# Varying a nanobody against ferrous iron transport protein A

The starting design is a 121-residue nanobody, modelled with all three CDR loops and part of its framework against ferrous iron transport protein A from Aquificota. Every structure and binding effect described here is computed rather than measured.

Target sequence: MNLEEVKVGAEVMIQDLIGKEEVLRRVEAMGLRRGRKVEVLQKVGRVILLKLNNSRLAISRDIAKNIFVK

Starting nanobody: QVQLVESGGALVQPGGSLRLSCAASGFTFYSNSMRWYRQAPGKEREWVAGIVEYSSTKKYEDSVKGRFTISRDDARNTVYLQMNSLKPEDTAVYYCAKSNDDGYTEDNLYWGQGTQVTVSS

The two are predicted to dock like this:
């Protein structure tokens, strides 16, 4: 499943990134890559708030669809 | 050593169909996501489709959704791209690709040599 489909409160592990080059560069620059654990904290409109380590990130639902998780 | 060999490219009329194949060797195929890219003359290479490891989960670039289907046969170490309703805009060299351990951007992919698809009336 992709990260946009993950329920609020769930913690998942990033499996793969697939999509257009410019999107993948942005996702990787945020520290989102294979083996990282993320928690979905909140979904507000088209924005998803994530917890990664001790940091929080906001990404769009469209970007989240490029991030595949298990 | 990783090898990816694309085949199935041809000259076809608009509205036609083609099935591309990519034979893979030199790595554990079923545990790797596979990707198709294309490069039209004078343009940058662009991502077309991807299929996730261990699953049937697929993602497509918007301009090919509903027309192209990516699939894999793990027993044969092969990934496919079924292309239907072909348009002149689909004319390109098509490349099969997989990521290495360092990342997912083009600099971190293994590539095949490509197969030419030409759609012209």
């Amino acid at each position: 499943m992709n990260l946009e489909e993950v329920k609020v409160g769930a913690e998942v592990m990033i499996q793969d990134l697939i999509g257009k080059e410019e999107v993948l560069r942005r996702v990787e620059a945020m520290g989102l890559r294979r083996g990282r654990k993320v928690e979905v904290l909140q979904k507000v409109g088209r924005v998803i708030l994530l917890k990664l380590n001790n940091s929080r990130l906001a990404i769009s639902r469209d970007i989240a669809k490029n991030i595949f998780v298990k | 050593q990783v090898q990816l060999v694309e085949s199935g490219g041809a000259l076809v009329q608009p509205g036609g169909s083609l099935r591309l194949s990519c034979a893979a060797s030199g790595f554990t195929f079923y545990s790797n996501s596979m990707r198709w890219y294309r490069q039209a003359p004078g343009k940058e290479r662009e991502w077309v489709a991807g299929i996730v490891e261990y699953s049937s989960t697929k993602k497509y670039e918007d301009s090919v959704k509903g027309r192209f289907t990516i699939s894999r046969d793990d027993a044969r170490n092969t990934v496919y791209l079924q292309m239907n309703s072909l348009k002149p805009e689909d004319t390109a060299v098509y490349y099969c690709a997989k990521s290495n351990d360092d990342g997912y951007t083009e600099d971190n992919l293994y590539w095949g040599q490509g197969t030419q698809v030409t759609v012209s009336s």

Numbering runs sequentially along each chain, not by an antibody scheme, and residues belong to the nanobody unless marked as the target's.

In CDR1, S33 and R35 meet D16 on a target strand. From CDR2, V52, T57 and K59 gather around target F68, while E53 lies against target Q15. Framework W47 covers the target loop from I18 to K20, and framework E61 forms a salt bridge with that lysine. In CDR3, Y104 reaches between target D16, L17, E28 and R34, while T105 and E106 follow the target helix carrying E21, L24 and R25.

Each round is compared with the incumbent, the best design so far, beginning with this one.

1. Q: What happens with N100→Q and Y104→W in CDR3? A: The result is a predicted loss, and the incumbent stays. N100 only grazes target R34, whereas Q100 hydrogen-bonds to it through its own backbone. W104 keeps the tyrosine's neighbours and adds contact with target R33 and a hydrogen bond to target D16, but gives up the hydrogen bonds to target R34. The larger ring may fit less comfortably, though either change could be responsible.

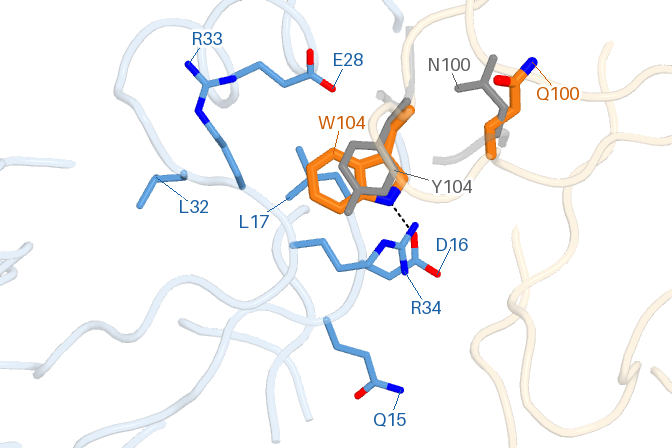
Y104→W and N100→Q near target D16, E28 and R34, with old side chains in gray, new ones in orange and target residues in blue. In every panel, a dashed line is a polar contact in that particular model; the discussion ignores those that don't recur across predictions.

2. Q: How do G50→M in CDR2 and E106→R in CDR3 fare? A: They underperform badly in silico and are dropped. G50 sits just within reach of target I18, and E106 rests on target E21, hydrogen-bonding to it through the nanobody backbone. Arginine might seem a better partner for that acid, but the variant has no reliable modelled placement. Methionine may crowd the space that glycine leaves open.

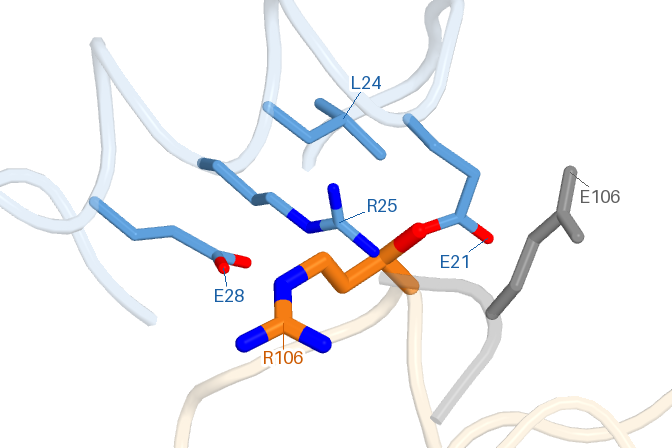
E106→R beside target E21, L24, R25 and E28.

3. Q: What about E53→D in CDR2 with Y104→E in CDR3? A: This pair is predicted to destabilize the complex severely, so neither is kept. E53 already lies near the like charge of target D16, and Y104 touches target D16, L17 and E28. The new contacts cannot be trusted, but a carboxylate at 104 would plausibly be unwelcome between acids and a leucine.

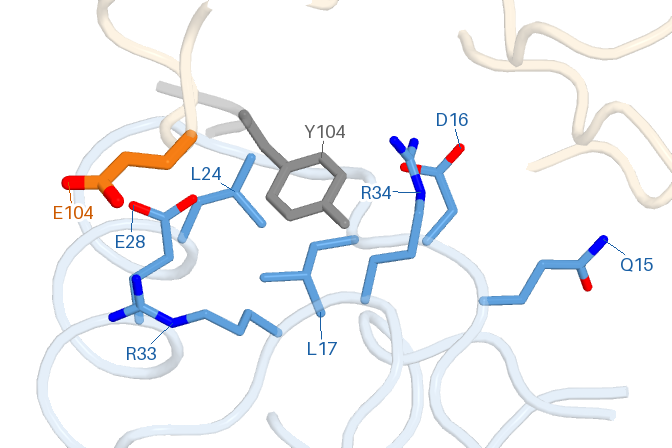
Y104→E, overlaid on the earlier design's pose, among target D16, L17, E28 and R34.

4. Q: Where do K59→D in CDR2 and E106→N in CDR3 lead? A: To a large predicted loss, leaving the incumbent in place. K59 stretches across target K65, N66 and F68, and E106 lies against target E21. The variant's position on the target is uncertain. Short, charged aspartate may cover that surface poorly, but its effect cannot be separated from that of N106.

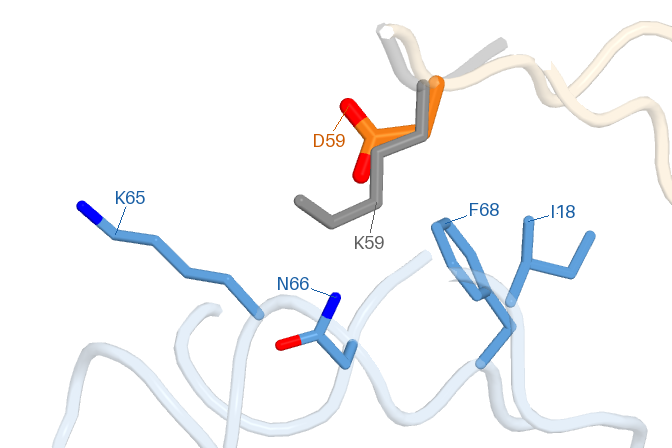
K59→D with target I18, K65, N66 and F68.

5. Q: What does R35→M in CDR1 do by itself? A: It brings a large predicted loss and is discarded. R35 forms a salt bridge with target D16 and a hydrogen bond to the backbone of target L17. Methionine is also long, but has neither the charge nor the hydrogen-bond donors, and no dependable pose emerges. Because this change stands alone, it suggests that the arginine anchors the interface.

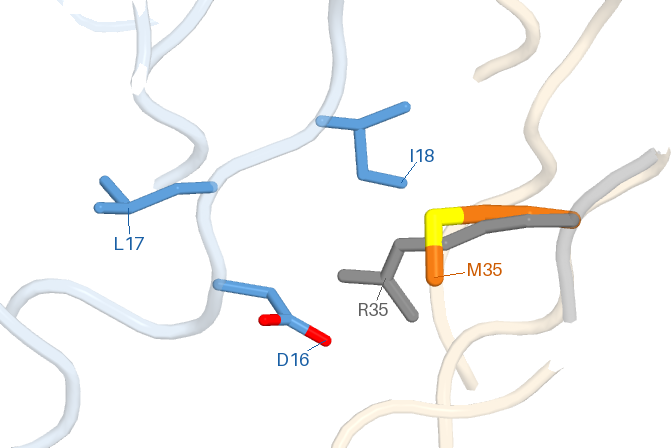
R35→M next to target D16, L17 and I18.

6. Q: And Y54→H in CDR2? A: The prediction is essentially unchanged, and tyrosine stays. Y54 only brushes target Q15, and H54 makes no lasting contact with the target. The position appears peripheral, with little riding on which ring occupies it.

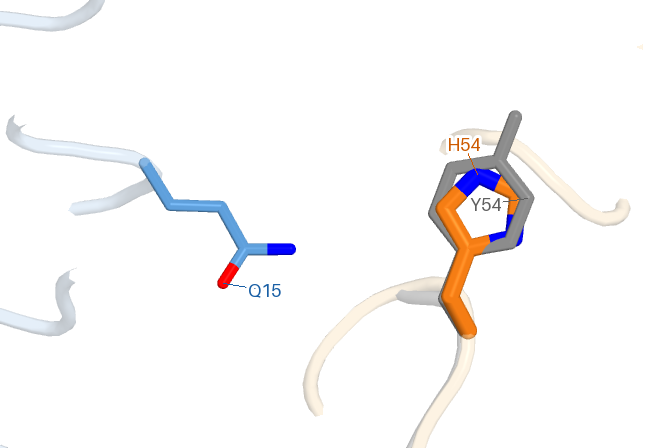
Y54→H near target Q15.

7. Q: What follows from Y104→N and T105→E, neighbours in CDR3? A: The variant falls far behind the incumbent in silico and is set aside. Y104 offers a broad surface to target L17 and its surroundings, while T105 sits against target E21, L24 and R25. With no trustworthy new pose, the reason is a guess: asparagine may supply too little nonpolar surface, while glutamate adds charge near the helix's acids.

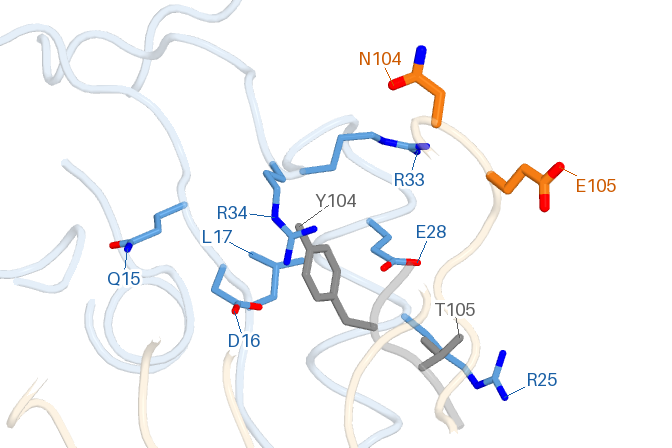
Y104→N and T105→E, overlaid on the earlier design's pose, with target L17, R25, E28 and R34.

8. Q: How does the design respond to S33→L and R35→H in CDR1? A: With a steep predicted loss, so both original residues remain. S33 hydrogen-bonds to target D16, and R35 pairs with its charge. Leucine's side chain cannot hydrogen-bond, and histidine is shorter than arginine and usually neutral. The variant cannot be placed with confidence, which fits round 5, although the share due to L33 is unknown.

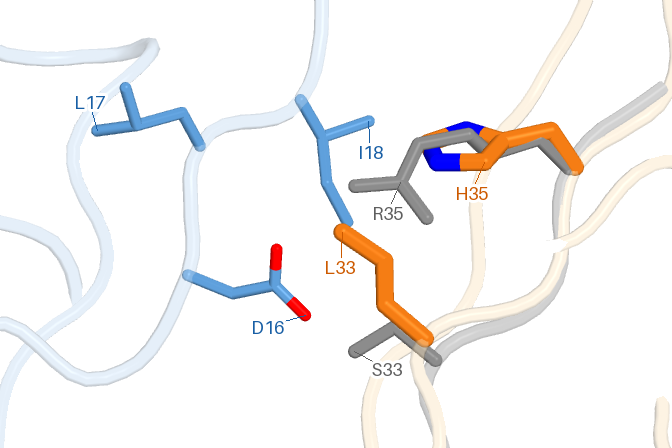
S33→L and R35→H, overlaid on the earlier design's pose, beside target D16, L17 and I18.

9. Q: What comes of V52→Q and K59→Y in CDR2? A: Together they are predicted to destabilize the complex greatly, and the incumbent holds. Both original side chains lean on target F68, and the variant settles into no convincing arrangement. A polar amide and a rigid ring may match the phenylalanine less well than compact valine and flexible lysine.

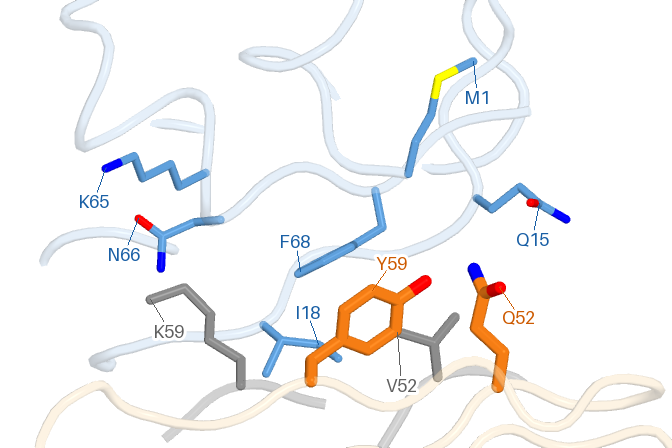
K59→Y and V52→Q around target Q15, I18, N66 and F68.

10. Q: What is the effect of F29→V in CDR1 with T57→E in CDR2? A: A predicted gain, making this the new incumbent. Neither residue at 29 holds a steady contact with the target. E57 keeps threonine's contact with target F68 and also reaches target M1, hydrogen-bonding to its backbone, while K59 picks up target I18. The longer reach may outweigh the nearby like charge of target E5, though an indirect contribution from V29 remains possible.

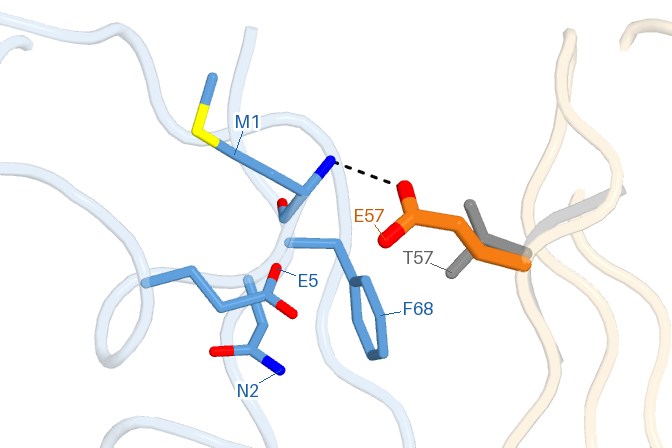
T57→E with target M1, N2, E5 and F68.

11. Q: What if CDR2 takes E53→A alone? A: It is a tie in silico, and the change is not carried forward. In the current incumbent, E53 touches target Q15, hydrogen-bonds to it through the nanobody backbone and forms a salt bridge with target R34, but also sits near target D16. Alanine has no persistent contacts. Perhaps the lost attraction and the relieved repulsion roughly cancel.

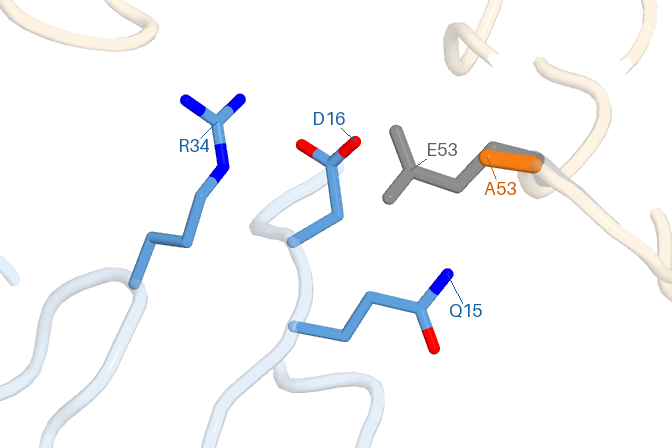
E53→A near target Q15, D16 and R34.

12. Q: How do Y104→I and T105→E in CDR3 compare with the incumbent? A: They come out about level in the prediction and are not adopted. I104 lies against target L24 and E28, giving up the tyrosine's contacts with target D16, L17 and R34. E105 loses threonine's packing on the helix and approaches the like charge of target E28. E106 also stops resting on target E21, and D107 loses a salt bridge to target R25. These losses do not explain a tie. Round 7 also included E105, so the contrast hints that 104 prefers isoleucine to asparagine, though the incumbent differed.

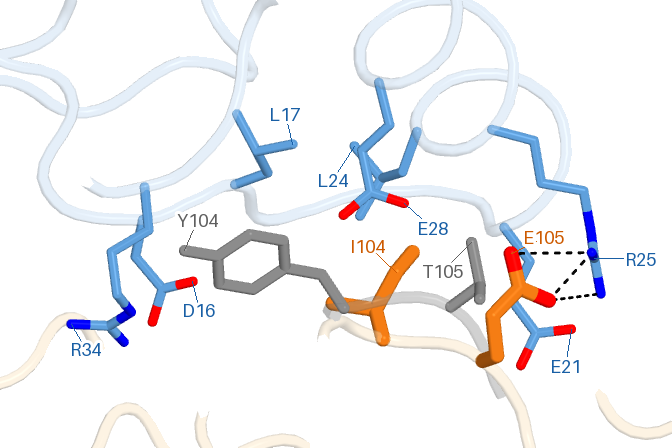
Y104→I and T105→E among target L17, E21, L24, R25 and E28.

13. Q: What does reversing a CDR2 charge with E53→R do? A: It is predicted to stabilize the complex and joins the incumbent. R53 keeps the contacts with target Q15 and adds a hydrogen bond to that residue's backbone. The repulsion from target D16 disappears, although the salt bridge with target R34 becomes a contact between like charges. Elsewhere, R35 gains contact with target I18 and S99 hydrogen-bonds to target R34, while CDR3 sheds some packing. Since alanine made no difference, the benefit probably comes from what arginine adds, beyond removing the acid.

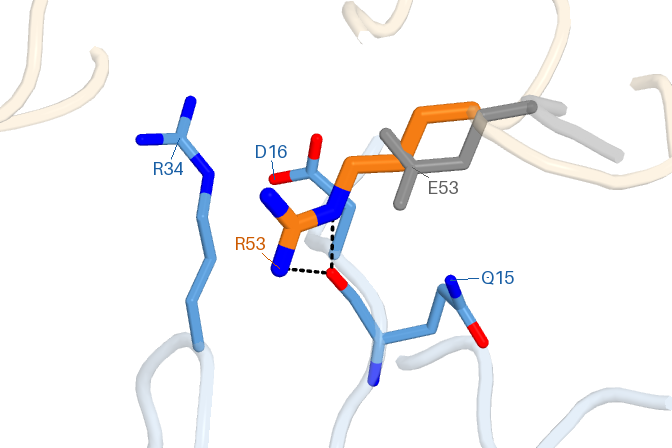
E53→R beside target Q15, D16 and R34.

14. Q: How do V52→Y and K59→L play out in CDR2? A: They underperform in silico, and neither is retained. Y52 keeps valine's contacts with target Q15 and F68, adds target D16 and hydrogen-bonds to the backbone of target V69. L59 touches only target N66, whereas lysine also reached target I18 and F68. That lost coverage, or the bulk at 52, may cost more than the new hydrogen bond returns.

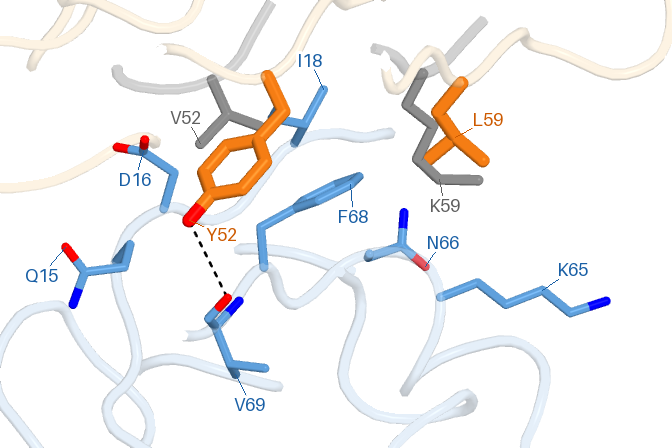
V52→Y and K59→L with target Q15, I18, N66, F68 and V69.

15. Q: What happens when CDR3 carries D102→H and Y104→V? A: The variant outperforms the incumbent in silico and replaces it. Residue 102 stays at the margin, skimming target R33 and R34 instead of target E28. V104 loses the tyrosine's hydrogen bonds to target D16 and R34, but still nestles against target L17, L24 and E28, and its backbone hydrogen-bonds to that glutamate. T105 regains contact with target L24, and E106 with target E21. A compact nonpolar residue may let the loop settle against the helix, though removing the acid at 102 could also help.

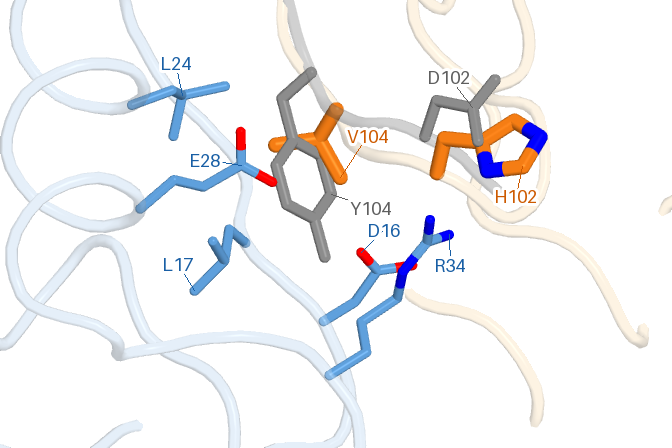
Y104→V and D102→H near target L17, L24, E28 and R34.

16. Q: What about Y54→F with K59→N in CDR2? A: Predicted binding is about the same, so the incumbent stands. Like tyrosine, F54 scarcely meets target Q15. N59 keeps contact with target F68 and trades the rest of lysine's packing for hydrogen bonds to target N66 and the backbone of target I18. Those bonds may compensate, suggesting that 59 does not need a positive charge.

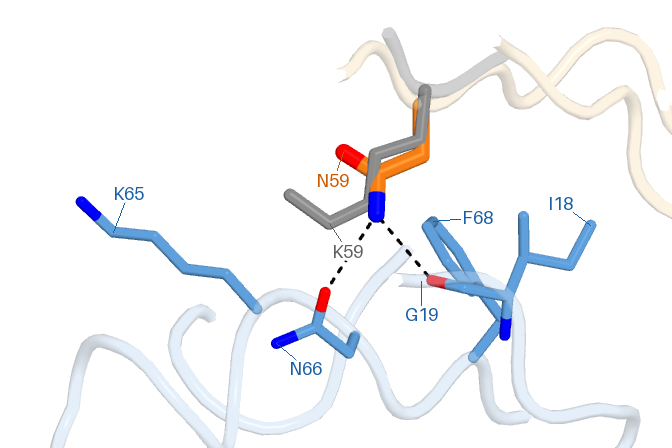
K59→N among target I18, K65, N66 and F68.

The best design overall is the incumbent from round 15, carrying F29→V, E53→R, T57→E, D102→H and Y104→V. It shows a large predicted gain over the start, and its interface is modelled with confidence.

Final nanobody: QVQLVESGGALVQPGGSLRLSCAASGFTVYSNSMRWYRQAPGKEREWVAGIVRYSSEKKYEDSVKGRFTISRDDARNTVYLQMNSLKPEDTAVYYCAKSNDHGVTEDNLYWGQGTQVTVSS

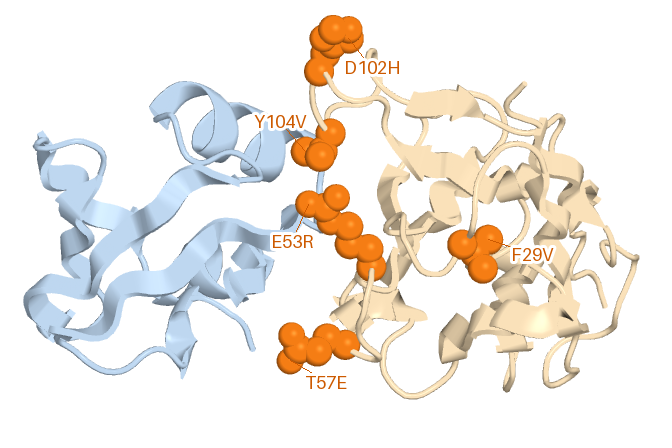
The whole final complex, with the target in pale blue, the nanobody in pale orange and side chains that differ from the start as orange spheres.

So what does this target want from a binder? Along its strand from Q15 to L17, the predictions favor hydrogen-bond donors and positive charge: R35 pairing with target D16, S33 beside it, and R53 at target Q15. The two arginines have the clearest support, since each position was changed alone. Around target F68, the favored combination is compact V52, E57 reaching target M1, and a residue at 59 that either spans the surface, like lysine, or hydrogen-bonds to it, like asparagine.

Against target L17 and the neighbouring helix, the predictions favor a small, branched nonpolar residue at 104, followed by T105 and E106, although this evidence comes from paired changes. W47 covers the target loop in both the starting and final designs but was never varied, and position 54 tolerates different rings.

The predictions argue against replacing R35 or putting asparagine or glutamate at 104. Pairs that add bulk at 50 or 52, or that replace E106, also fare poorly. An extra hydrogen bond is not reason enough to keep a change, as variants can gain one and still underperform in silico.